# Fitting a helical minibinder to a DUF3617 protein

A surface made of β-strands poses a mixed chemical problem. At this site on a DUF3617 family protein from an unclassified Erythrobacter, aromatic and aliphatic side chains lie among polar and charged ones. A binder has to cover the oily patches while finding partners for the polar groups it cuts off from water.

Target sequence: MLRTGTTSTRSSGRLRSGAIGAAIAALALVSPVRAAAPELGKLQPLQSGMWEVRDRETKATSRICLRSGTELIRLRHRSNGPCKSYLIEDGPSRVAVQYSCSKSGYGLTTIRRESSTLVQLTSEGMSNGQPFSFSVEARRTGGC

Starting minibinder: MSFEEILEKLAEKLKKEFEEQPDTLKVFIEFHEFQQKNKWSDEEFEEFEKFMFALFAYIIKNR

Modelled complex:
Amino acid sequence: MLRTGTTSTRSSGRLRSGAIGAAIAALALVSPVRAAAPELGKLQPLQSGMWEVRDRETKATSRICLRSGTELIRLRHRSNGPCKSYLIEDGPSRVAVQYSCSKSGYGLTTIRRESSTLVQLTSEGMSNGQPFSFSVEARRTGGC
Amino acid sequence: MSFEEILEKLAEKLKKEFEEQPDTLKVFIEFHEFQQKNKWSDEEFEEFEKFMFALFAYIIKNR
């Protein structure tokens, strides 16, 4: 019963909770950031980097530097100030998000994740009094 | 009639129209037209967002 004393006392910079805590912290640091996209709910992670966005109707392409993935929610409102978002549908491979940038615009965006590097996306709404509706494929092409 | 009651009536109208002819963009256009007919406070816009959420949840469920 007195073996308990050996577990706690000895090693300071040592192997007690500090060392174990450091190892746990190191493991936590290995896979940190991707879970920090609350606006996307349960959607499985998307890789950060440069993504090409291709419109299915017009074939026009544009590029976006993706960090958390929330940049995809408001493609028509990328430069606006703070916006609110609400999850309507929330799954590991699909989300539907309503967003509102106050009176400057609002929309409904659906994201279907095919992989960490490929999504299909539709977005519909109003931007500065102009209706919009588009459907795009977005694919990671490299680093920013 | 309160602003909330007006929005409830609008949302119900748009649900019925969507059931007859599913067209999400038409829903957004009608919301925009309704917004343009009224000068909205920030508080009124928040109520609008609430009813918009309920309608869009219905639309997503019935697509």

All structures and binding effects described here come from computation, and none has been measured. Each variant is made from, and compared with, the best design so far, called the parent. Substitutions are always in the binder, which has 63 residues, so any higher residue number belongs to the target.

## The edge near target K103

What does F45Y+E46H do in helix 3? The variant underperforms in silico. F45 rests against target S102, K103 and Y106, whereas tyrosine keeps only S102. H46 gives up the glutamate's faint contact with K84, and a backbone hydrogen bond between binder W40 and K103 disappears. The added hydroxyl may displace the ring, but either substitution could be responsible.

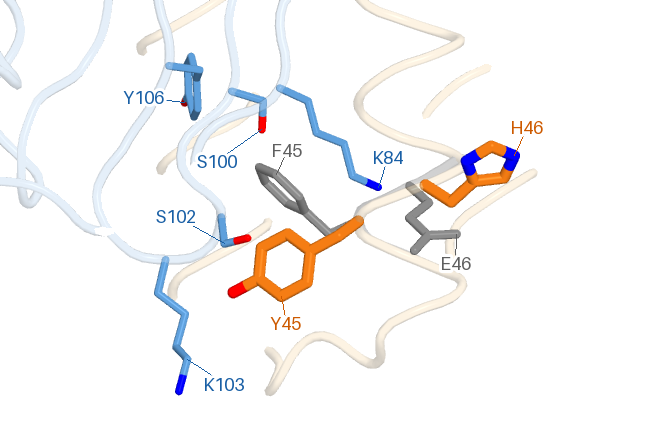
F45Y+E46H with target K84, S100, S102, K103 and Y106, showing old side chains in gray, new ones in orange and target residues in blue. These views use one predicted model apiece and draw its polar contacts as dashes; the text follows the consensus of the predictions, so the two can differ.

How does F45S+R63Y fare? Predicted binding is weaker. Serine appears too short to reach the surface that F45 covers, and tyrosine at the binder's C terminus cannot keep the R63 salt bridge to target E124. Binder F53 gains contact with Y99 and S100, apparently too little to compensate.

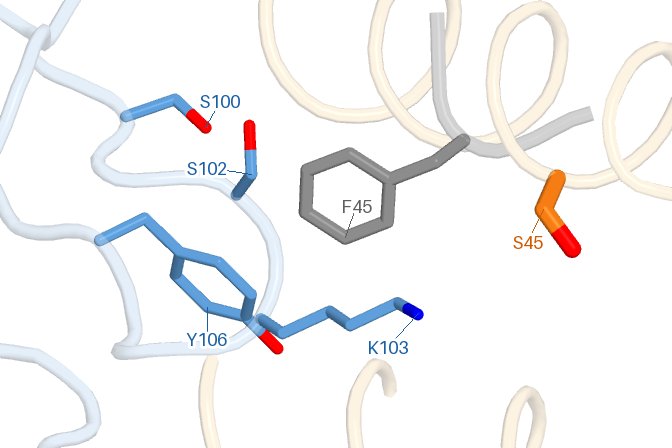
F45S beside target S100, S102, K103 and Y106.

What happens with Q35K in helix 2? This substitution is computed to be unfavorable. Glutamine only grazes target K103 and Y106. Lysine lies more fully against Y106, but the W40 hydrogen bond to K103 is lost, as is the contact of binder F56 with Q98. A positive charge so near K103 is a plausible cause.

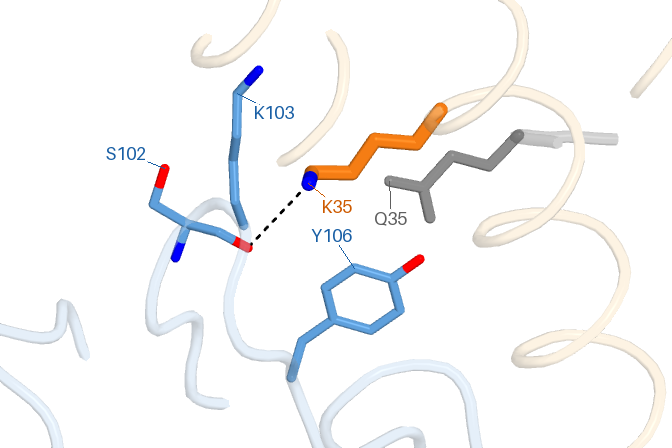
Q35K with target S102, K103 and Y106.

## Across the strands, around target Y106 and Q98

How does H32Y, a turn earlier in helix 2, compare? It outperforms the starting design in silico and becomes the parent. Tyrosine keeps the histidine's contacts with target M126 and G129, reaches Y106, and forms a hydrogen bond to the G129 backbone. Binder L25, I29 and Q35 also gain contacts. The longer, hydroxyl-tipped side chain seems well suited to spanning strand and loop.

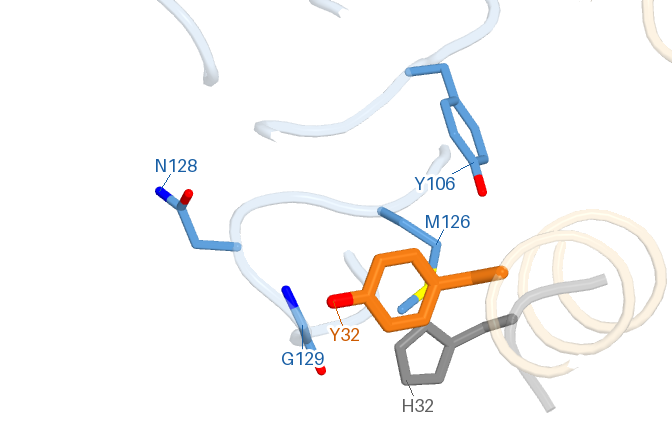
H32Y among target Y106, M126, N128 and G129.

What is the effect of F56L in helix 3? The variant is less likely to bind, by the model. Both side chains touch target Q98, so that contact does not explain the result. Elsewhere, binder Q35 and F48 lose touch with Y106, and E46 loses a salt bridge to K84, suggesting that the helices settle differently.

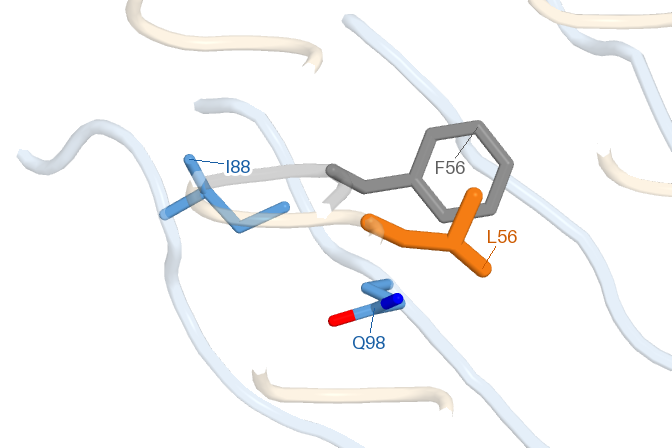
F56L next to target I88 and Q98.

And leucine at another phenylalanine position, F45L? Predicted binding is much weaker. In this parent F45 leans on target S102, while leucine finds no lasting contact. Binder Q35 also loses its hydrogen bond to Y106, and L25 and I29 lose contact with G125 and M126. Hydrophobicity alone seems insufficient at position 45, where reach and shape probably matter too.

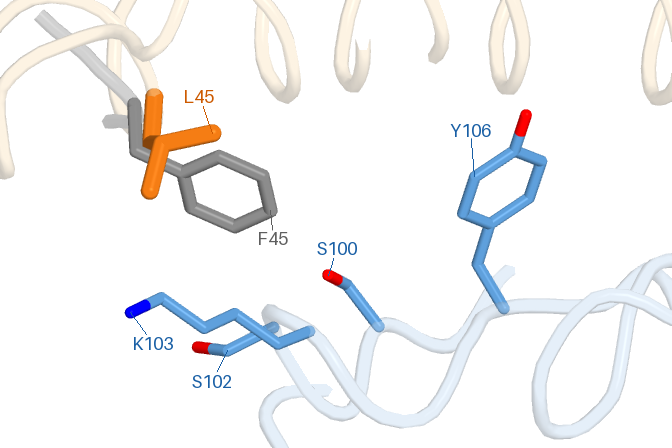
F45L with target S100, S102, K103 and Y106.

What comes of F28H, in the middle of the helix 2 contact face? It is computed to be favorable and is carried forward. Histidine covers the same target residues as phenylalanine (Y106, G107, L108, E124 and G125) and adds a hydrogen bond to Q98. Binder L25 also gains a backbone hydrogen bond with E124. The likely advantage is a ring that still lies against the strands while satisfying a polar neighbor.

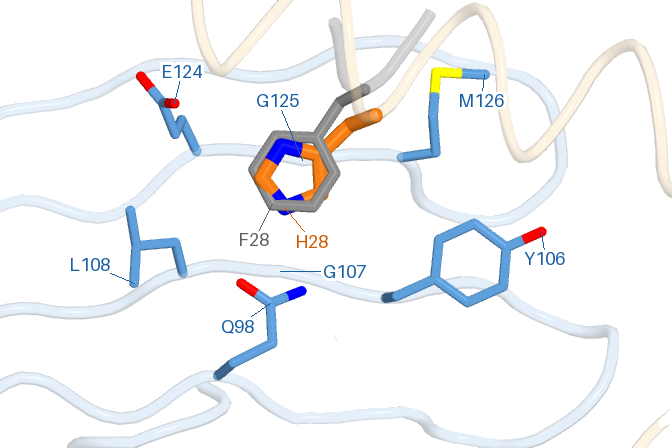
F28H amid target Q98, Y106, G107, L108, E124, G125 and M126.

How does Q21N+F56M change the picture? This variant is more likely to bind, by the model, and takes over as parent. Loop position 21 has no stable target contact with either amide, and M56 meets Q98 as F56 does. Binder Y32 trades its side-on contact with Y106 and its bond to G129 for a backbone hydrogen bond with Y106. Flexible methionine may fit where branched leucine does not, but neither substitution can be credited alone.

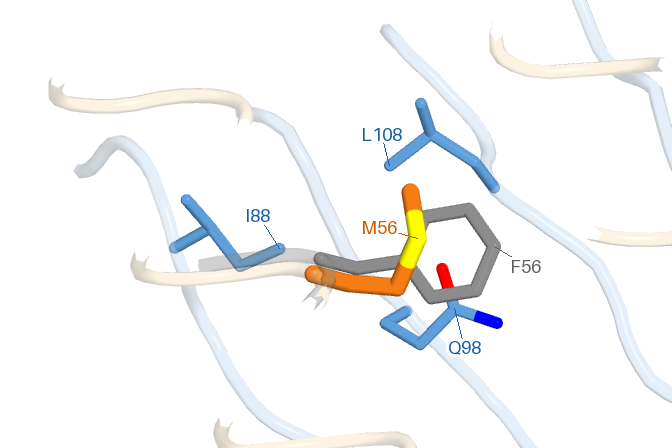
F56M near target I88, Q98 and L108.

## Charged and nonpolar contacts of helices 2 and 3

What follows from E49K+R63H? The variant underperforms badly in silico, and the model cannot place it on the target with confidence. In the parent, E49 forms a salt bridge with target K84 and a hydrogen bond with S100, while R63 now pairs with E89. Lysine at 49 would set one positive charge against another, a likely source of trouble, although R63H may contribute.

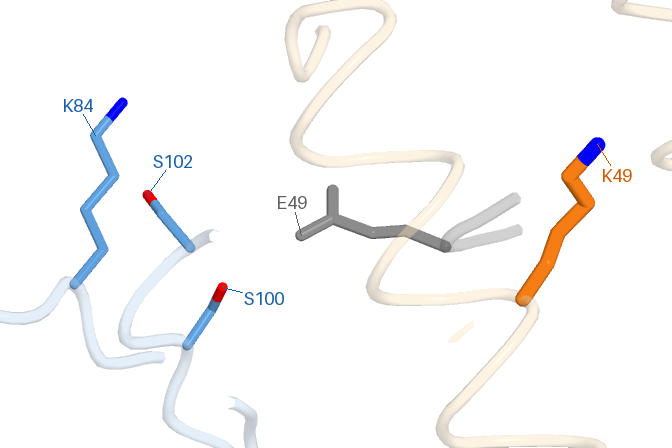
E49K with target K84, S100 and S102.

What does F31I do in helix 2? It is computed to be strongly unfavorable. F31 sits against target Y106, which isoleucine only brushes. The binder shifts on the target, and T24 and L25 lose their hydrogen bonds with E124. The aromatic ring may act as a prop that keeps helix 2 in register.

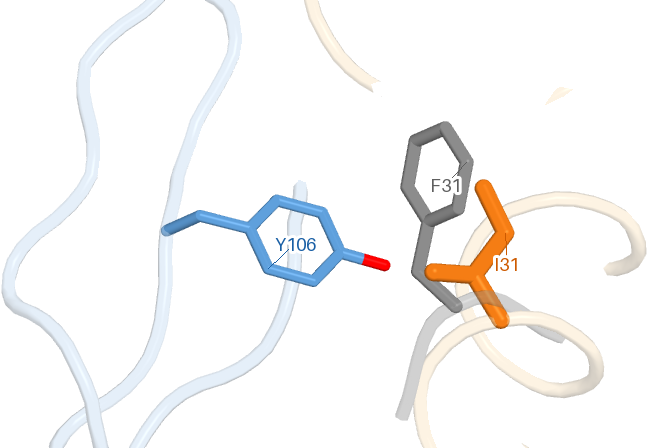
F31I beside target Y106.

How does helix 3 respond to M52L+A57M+I60L? Predicted binding is far weaker. L52 keeps the contact with target Y106, position 57 moves from Y86 to I88, and L60 holds I88 and L108 but loses E89. Binder F45 comes away from K103, and F53 from K84 and Y99. Extra bulk at 57 might lift the helix, but the individual effects cannot be separated.

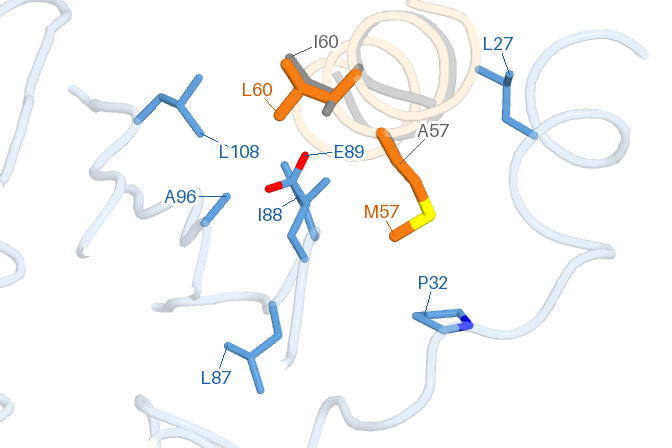
A57M and I60L, with the old binder overlaid on the new pose, near target residues including I88, E89, A96 and L108.

## Helix 1 and the flanks of the interface

Does K15V in helix 1 make a difference? Predicted binding is about the same, and the parent is retained. Neither lysine nor valine makes sustained contact with the target, which fits a position outside the interface.

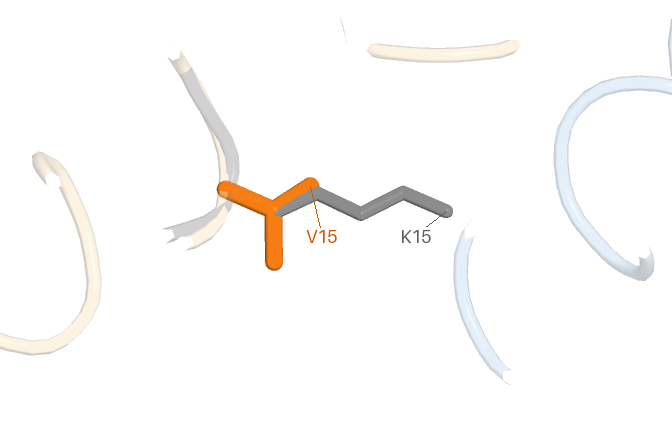
K15V, with the old binder overlaid on the new pose and no target residue close enough to draw.

What about F45M? It performs about as well as the parent in silico and is not adopted. Methionine keeps the contact with target S102 and loses K103, while binder E49 gains a hydrogen bond to the S102 backbone. Its long, flexible chain may reach where leucine and serine cannot. Touching S102 is no guarantee, however, since tyrosine does so in F45Y+E46H.

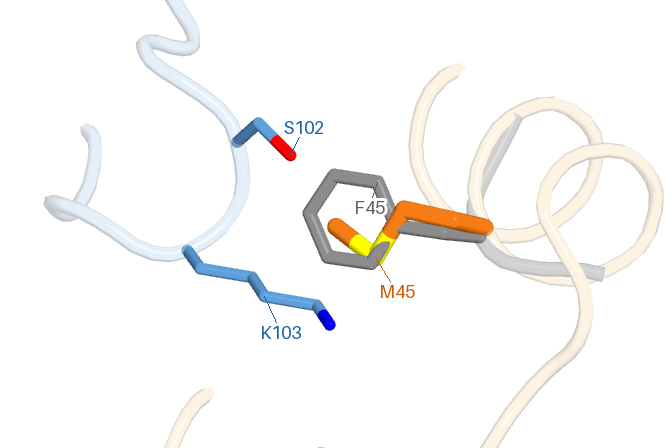
F45M next to target S102 and K103.

What happens when acids become amides in E46Q+E49Q? The variant is much less likely to bind, by the model. Position 46 skims target K84 either way. Q49, however, loses the salt bridge to K84 and the hydrogen bond to S100, and binder L25 lets go of E124. Because glutamine nearly matches glutamate in shape, the missing charge at 49 is the likeliest cause, though it is not tested alone.

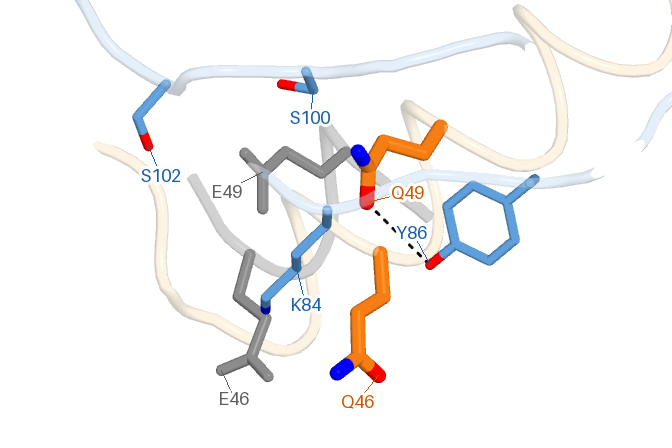
E46Q+E49Q with target K84, Y86, S100 and S102.

How does A11G+Q35E+W40L compare? Predicted binding is stronger, and all three substitutions are kept. Position 11 stays away from the target, and loop residue 40 remains only lightly in touch with K103. E35 retains the hydrogen bond to target Y106 but no longer nestles against it. These contacts do not explain the gain. Attraction to nearby K103 would fit both this result and Q35K, but the other substitutions may matter as much.

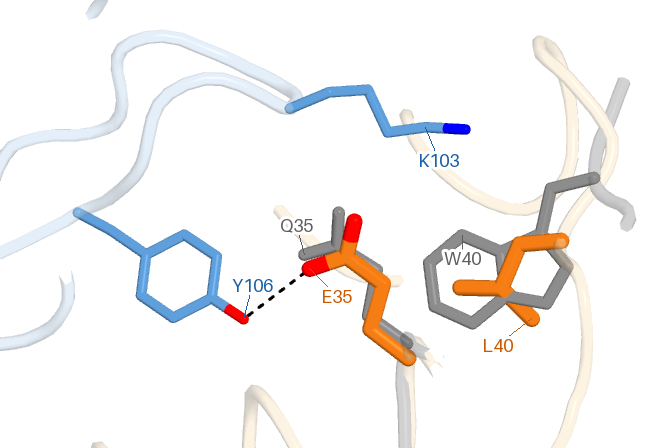
Q35E and W40L beside target K103 and Y106.

What is the effect of R63K at the C terminus? It is computed to be roughly neutral, so arginine stays. R63 forms a salt bridge with target E89 but also lies near the positive R94, whereas lysine settles on neither. Losing an attraction and a repulsion together may leave little net change.

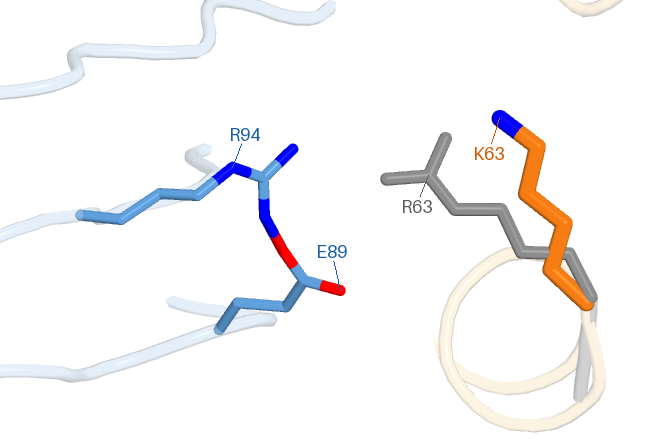
R63K with target E89 and R94.

## What this target wants from a binder

The best design carries A11G+Q21N+F28H+H32Y+Q35E+W40L+F56M. It far outperforms the starting design in silico, and its interface is predicted with confidence.

Final sequence: MSFEEILEKLGEKLKKEFEENPDTLKVHIEFYEFEQKNKLSDEEFEEFEKFMFALMAYIIKNR

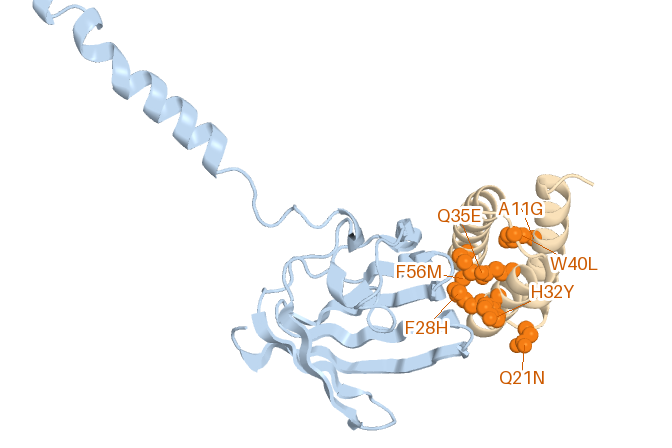
The whole final complex, with the target in pale blue, the binder in pale orange and side chains that differ from the start as orange spheres.

On binder helix 2, the predictions favor rings, with polar groups where the target offers a partner: histidine at 28 for Q98, phenylalanine at 31 against Y106, and tyrosine at 32 beside M126 and G129. T24 and L25 hold target E124, while E35, together with F48 and M52 from helix 3, helps surround Y106.

On helix 3, they favor glutamate at 49, facing target K84 and S100, and phenylalanine or methionine at 45 to reach S102. F53 spreads across the strands, followed by the nonpolar M56, A57 and I60. Valine at 15 and lysine at 63 are tolerated without computed benefit.

The predictions argue against lysine at 35, against variants that remove or reverse the charge at 49, and against the combination M52L+A57M+I60L. They also disfavor the branched replacements F31I, F45L and F56L, so on this surface hydrophobic side chains are best chosen for their reach and shape.